Engineer: The target is a DUF86 domain-containing protein.

Target sequence: MSGREVIIDKISKIMFRIKRIERFKYITFEDFKDNSNIQDVVAYNLLLIAQNLISLCNRIIAEKQFEVPENFEDIPEILANKKVISDASSVFIKKMIDLRNTIVYGYAQLDLNVAYDILKNDLNKLENVLKEIVDYLKI

Starting minibinder: MLTVEEALKIVQEVAKSRGVKLTEKRIQAAKELIETDPNVLEAISFGDRNASMAIADLIYYNN

The predicted pose of the binder on its target:
């Protein structure tokens, strides 16, 4: 699979995961809090979004031969400094990385407020990150 | 990192522990998802919580 095809595939996987949770966008926080199955579906899809987003960003860094990140939080900063993404998108990716780290390393239970806020308010920000990358790569 | 068959076995065991019956159709859908998306295999390999989340997603949306 070519480098362009790999990037398009990662974008498609992220969009698929966005669509799977969008149907819960109008859930109240109380219903979200009371339904562990919905919490699990949202958390799982957000984890996969974050992992695919990190993978996508690292692929761009490697293909463009940008500086090698020392940690995951450097990734969005490098892309913003290179004008691949906006500063606002860099802040949002850091939020997604923080969520991913909480889930992966088991620091604490899922922060229902953070997950709900992303579901309710931030899915368009995620789509905007992808648009910025598509525009930068002219694909 | 788990094999596809090890991950599928975990999904089935977690479904059983939660009182969820996986039809053969759902088991095949889970296998295909594990085979085609390496992030799914990684999530299941993180342990019981991630396996539970994978099953909840499959149950809620694929049937």

Analyst: Structures and outcomes alike come from computed predictions of the interface, not from measurements.

Engineer: What does M53D do in the binder's fourth helix?

Analyst: The start has no reliable placement on the target, so M53's partners are unknown. The swap is predicted to be deleterious. The variant cannot be placed either, leaving the cause unclear.

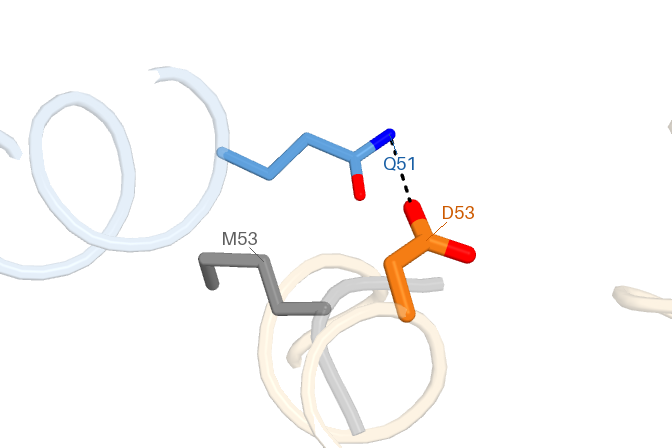
M53D near target Q51, with the old binder laid onto the new pose, the old side chain gray, the new one orange and target residues blue. In every panel, a dashed line is a polar contact in that particular model; the text goes by what most predictions agree on, which may be fewer bonds.

Engineer: And R18Y, in the first helix?

Analyst: R18's contacts are equally unknown. This too is predicted to be deleterious, with no dependable pose to explain why.

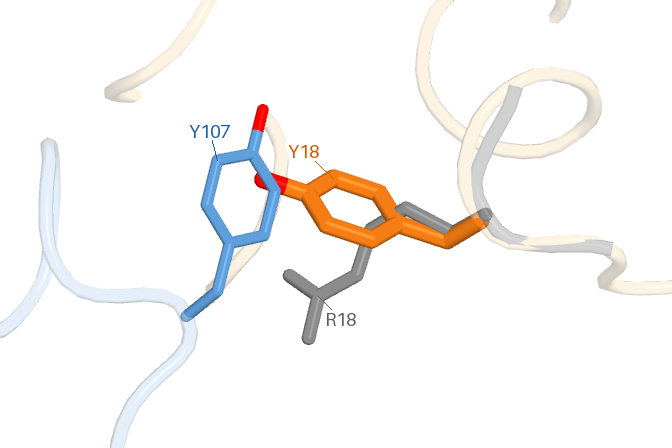
R18Y near target Y107, with the old binder laid onto the new pose.

Engineer: What about M53H?

Analyst: Replacing the same methionine with histidine is predicted to be deleterious. The placement stays uncertain.

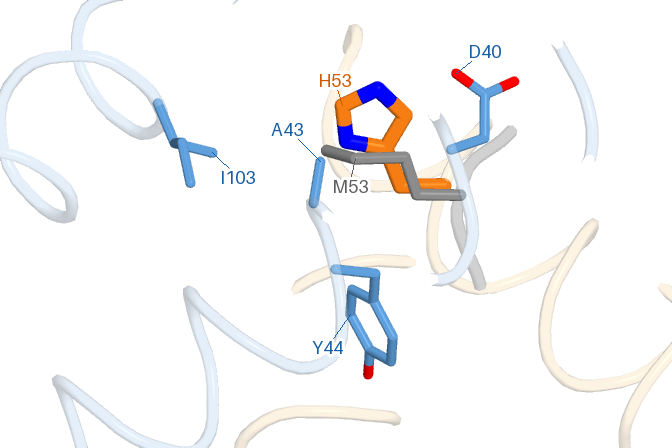
M53H with target D40, A43, Y44 and I103.

Engineer: How does F46S fare, in the third helix?

Analyst: F46 has no assignable partners, and the swap is predicted to be neutral. The pose is still unresolved, and the start remains the best design so far.

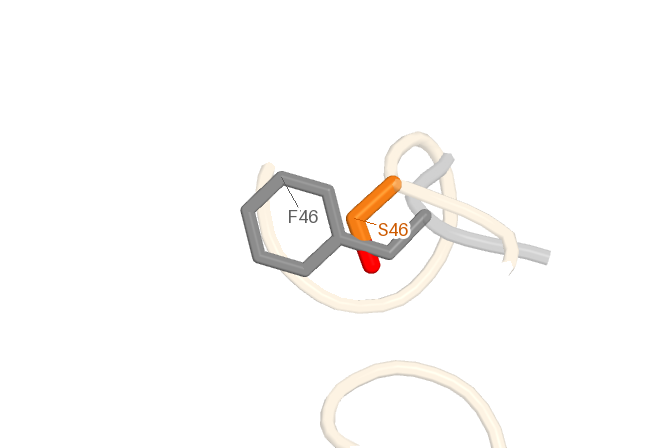
F46S, with the old binder laid onto the new pose and no target residue near enough to draw.

Engineer: Suppose A43M, R49K and Y61A go in together.

Analyst: None of the old residues has known contacts. The combination is predicted to be beneficial and carries forward. A pose emerges in which M43 rests against target Y44, while A61 meets target R20 and hydrogen-bonds through its backbone to target R23. K49 has no consistent partner. Added nonpolar contact may help, but no swap can be credited alone.

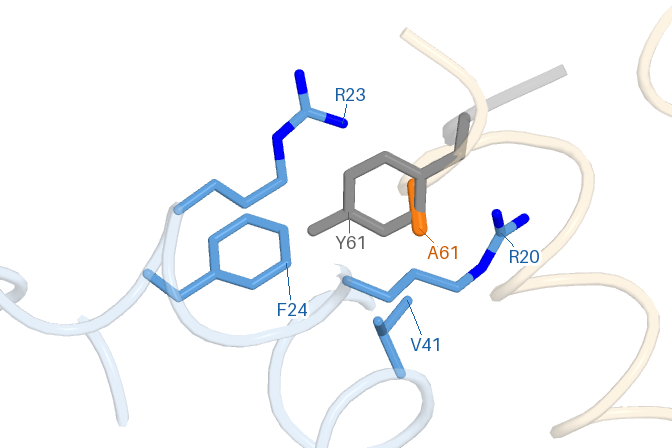
Y61A with target R20, R23, F24 and V41.

Engineer: What follows from D57W, L58W and N62Q?

Analyst: D57 forms salt bridges with target R17 and R20, hydrogen-bonds to target N45 and lies against target R20 and Y44. L58 grazes that same R20, and N62 hydrogen-bonds to it. The variant is predicted to be strongly deleterious and loses its defined pose. Trading charge pairing for bulky rings is a plausible cause, though the swaps are not separated.

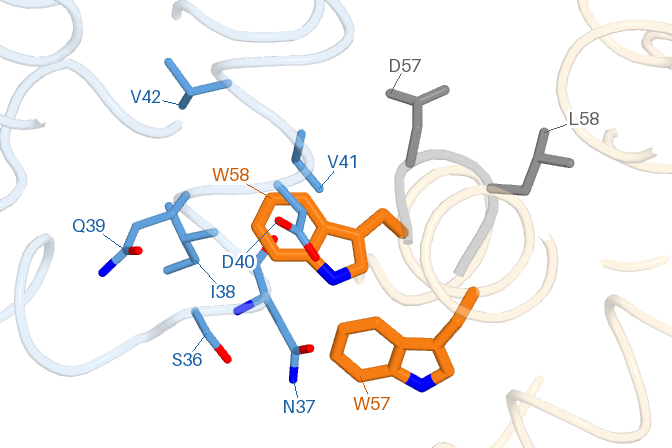
D57W and L58W laid onto the earlier design's pose, with target S36, N37, I38, Q39, D40, V41 and V42.

Engineer: And A54R, in the fourth helix?

Analyst: A54 sits against target Y44. A strongly deleterious effect is predicted, with no reliable placement. A long, charged side chain probably cannot fit where a methyl group meets the ring.

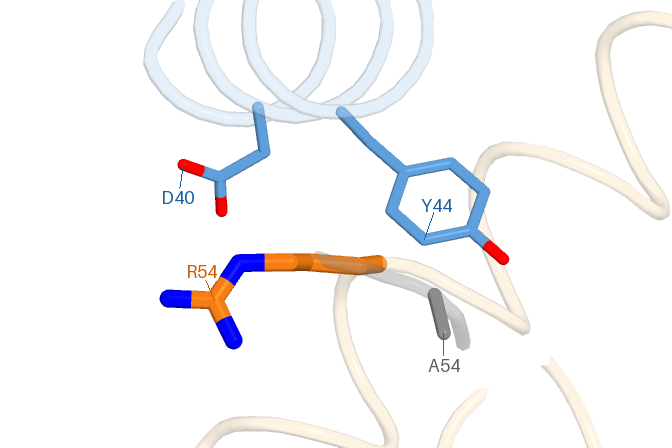
A54R laid onto the earlier design's pose, with target D40 and Y44.

Engineer: What about K49R, N50V and A61Y together?

Analyst: K49 and N50 lack steady partners, while A61 contacts target R20 and R23. This set is predicted to be strongly beneficial and becomes the best design so far. R49 hydrogen-bonds to the backbone of target I103, and V50 meets target L47. Y61 lies along target R20 and R23 and hydrogen-bonds to the former's backbone.

Elsewhere, binder T36 gains a backbone hydrogen bond to target K13, and binder D37 trades its salt bridge with target R17 for contacts with target K13 and N52. Binder R18 loses target N37, and binder M43 leaves target Y44. The whole interface seems to resettle, so the gain may not be purely local.

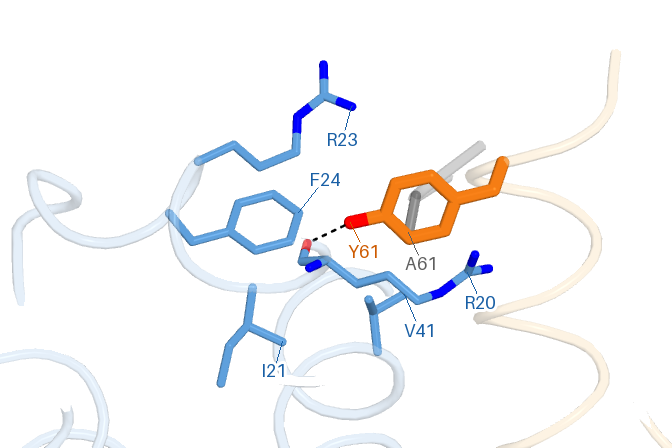
A61Y with target R20, I21, R23, F24 and V41.

Engineer: How does the binder's loop take D37W?

Analyst: D37 leans on target K13 and hydrogen-bonds to target N52. Tryptophan is predicted to be strongly deleterious, and the pose becomes uncertain. This polar spot probably needs a short side chain.

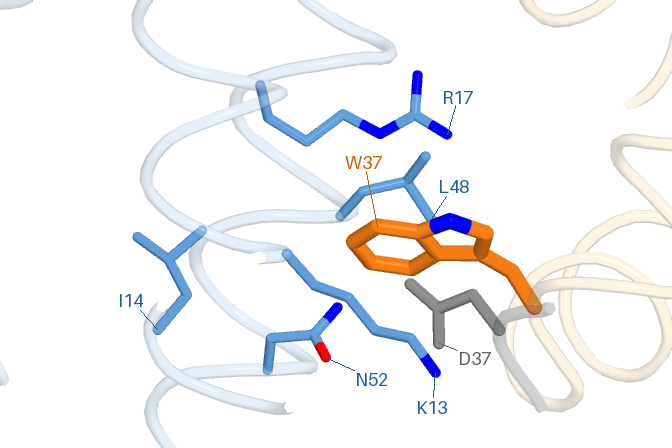
D37W with target K13, I14, R17, L48 and N52.

Engineer: What does A54R do in this newer background?

Analyst: A54 still touches target Y44, and the swap is again predicted to be strongly deleterious. Losing the pose in both backgrounds suggests there is little room here.

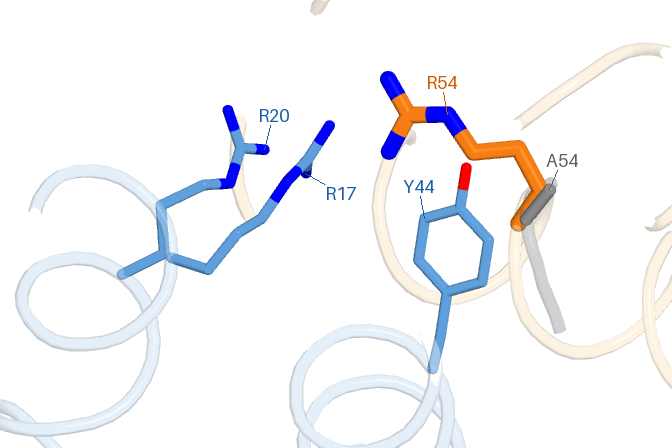
A54R with target R17, R20 and Y44.

Engineer: And M43A?

Analyst: M43 nestles against target L47, L48 and Q51. Restoring alanine is predicted to be beneficial, and it is kept. A43 only brushes target Y44, L47 and L48, but binder E42 gains a hydrogen bond to target Q51, and binder F46 settles against target L47 and Q51. The smaller residue may let its neighbours approach.

This design differs from the start only by N50V, so that swap is sufficient for the predicted gain up to here.

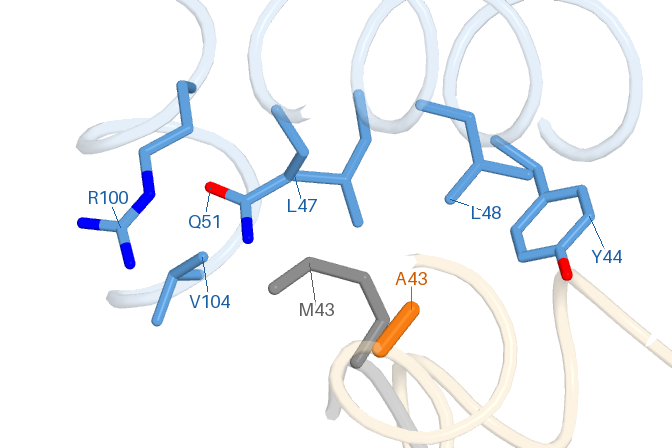
M43A with target Y44, L47, L48, Q51, R100 and V104.

Engineer: What happens with D57F alone?

Analyst: D57 pairs with target R17 and R20 and also contacts target Y44 and N45. The prediction is strongly deleterious, with no trustworthy pose. Phenylalanine supplies neither the charge nor the hydrogen bond, which likely explains the drop.

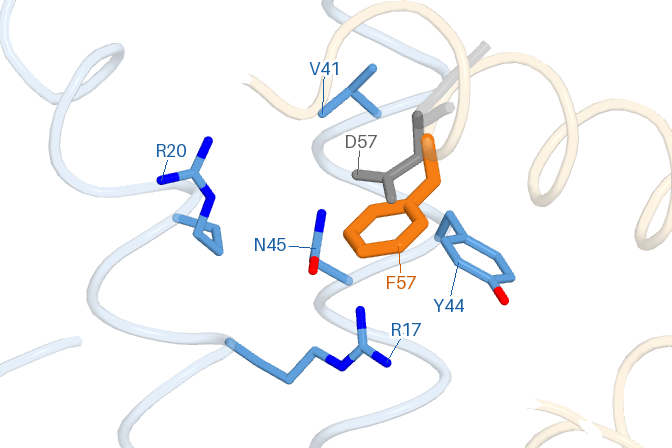
D57F with target R17, R20, V41, Y44 and N45.

Engineer: And V40I, A56D and D57I combined?

Analyst: V40 rests on target L48, A56 skims target N37, D40 and V41, and D57 holds its polar network. Together the swaps are predicted to be strongly deleterious, leaving the binder unplaced. Losing the salt bridges could suffice, although D56 might also repel target D40.

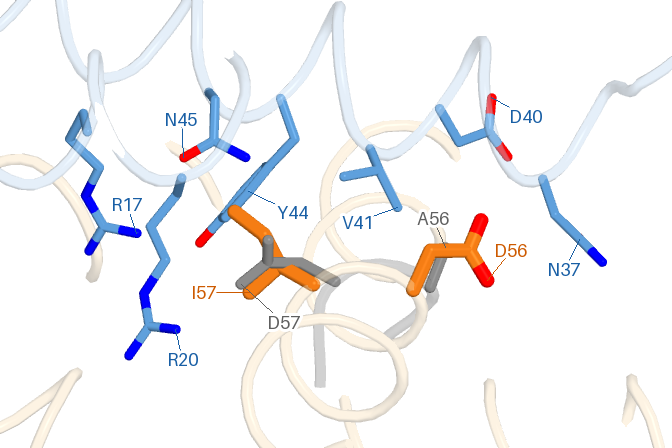
D57I and A56D with target R17, R20, N37, D40, V41, Y44 and N45.

Engineer: How about E42L, in the third helix?

Analyst: E42 hydrogen-bonds to target Q51. Leucine is predicted to be beneficial, giving a new best design so far. L42 makes only glancing contact with that glutamine, but binder N39 gains hydrogen bonds to target Q51 and S55, while binder V50 leaves target L47. Removing the glutamate may free the glutamine to pair with N39.

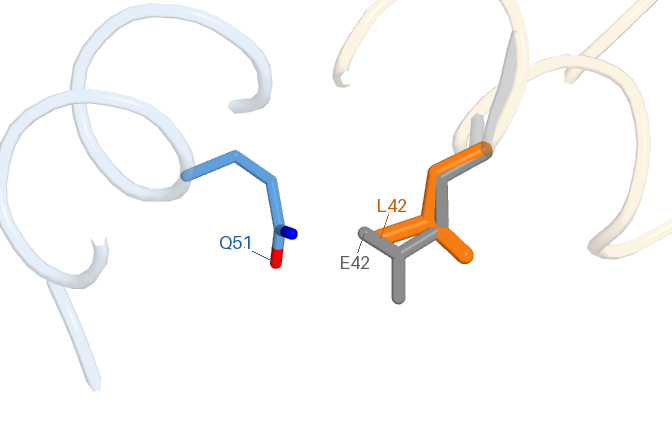
E42L with target Q51.

Engineer: What do N39D, L42E and F46S do together?

Analyst: N39 hydrogen-bonds to target Q51, N52 and S55, L42 grazes target Q51, and F46 now lies against target V104. The variant is predicted to be strongly deleterious. D39 touches target L48 and keeps only the bond to target N52, while E42 and S46 find no lasting partners.

Binder D37 exchanges its earlier contacts for salt bridges with target K13 and R17, binder A43 meets target Y44, and binder T36 loses its backbone bond. The new charge pairs apparently cannot offset the lost hydrogen bonds and packing, though no single swap can be blamed.

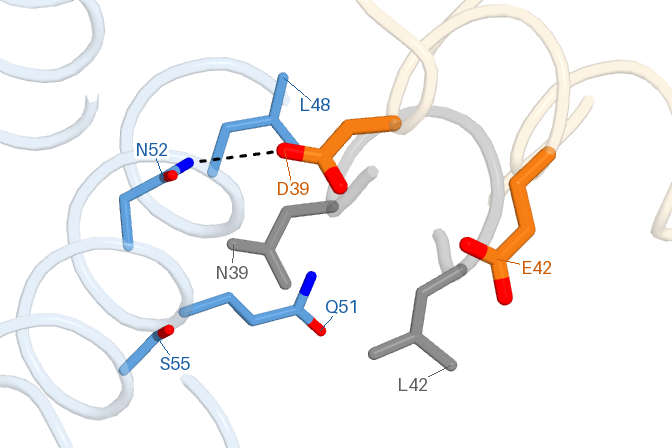
N39D and L42E with target L48, Q51, N52 and S55.

Engineer: And R18H, L42N and M53N?

Analyst: R18 lightly touches target D40, and L42 target Q51, while M53 fits against target D40, Y44 and I103. These swaps are predicted to be strongly deleterious, and no clear pose survives. Lost methionine packing is a reasonable suspect, but it is not isolated here.

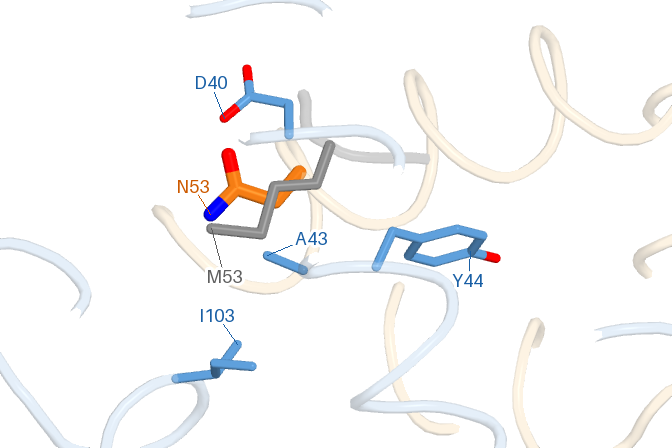
M53N laid onto the earlier design's pose, with target D40, A43, Y44 and I103.

Engineer: What about D37E?

Analyst: D37 contacts target K13 and hydrogen-bonds to target N52. Lengthening it is predicted to be strongly deleterious. E37 still touches target K13 and gains a salt bridge with target R17, but no longer bonds to target N52. Binder T36 also loses its backbone bond, and binder N39 its bonds to target Q51 and S55. Since the charge is unchanged, the extra reach probably displaces this network.

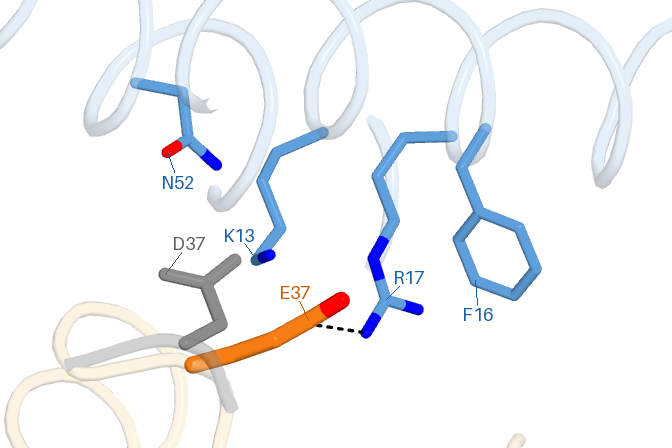
D37E with target K13, F16, R17 and N52.

Engineer: Which design is best overall?

Analyst: It is the variant carrying E42L and N50V, a pair predicted to be strongly beneficial relative to the start, with a confidently modelled interface.

Its sequence: MLTVEEALKIVQEVAKSRGVKLTEKRIQAAKELIETDPNVLLAISFGDRVASMAIADLIYYNN

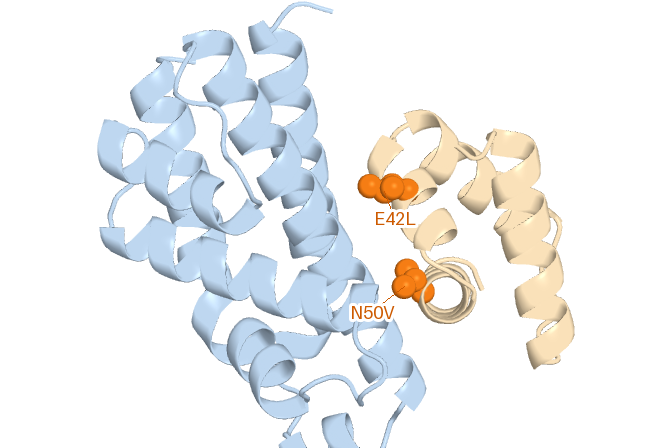
The whole final complex, with the target pale blue, the binder pale orange and side chains that differ from the start as orange spheres.

Engineer: What does this target want from a binder?

Analyst: On the binder's fourth helix, the predictions favor aspartate at 57, facing target R17, R20 and N45, with a small A54 and a nonpolar M53 against target Y44. Aromatic Y60 covers target R23, F24 and V41, Y61 lies along target R20 and R23, and R49 reaches the backbone of target I103. Valine is favored over asparagine at 50, although the final contacts do not explain why.

Around the binder's loop, they favor short polar side chains, with D37 at target K13 and N52, and N39 at target Q51, N52 and S55, supported by the backbone bond from binder T36. Nonpolar binder residues L33, V40 and F46 meet target F16, L48 and V104, respectively. Leucine at 42 and alanine at 43 seem to help by letting their neighbours engage.

The predictions argue against hydrophobic replacements at 57, a large charged residue at 54, longer side chains at 37 and, less certainly, polar ones at 53. They also disfavor gaining a salt bridge at the cost of the surrounding hydrogen bonds.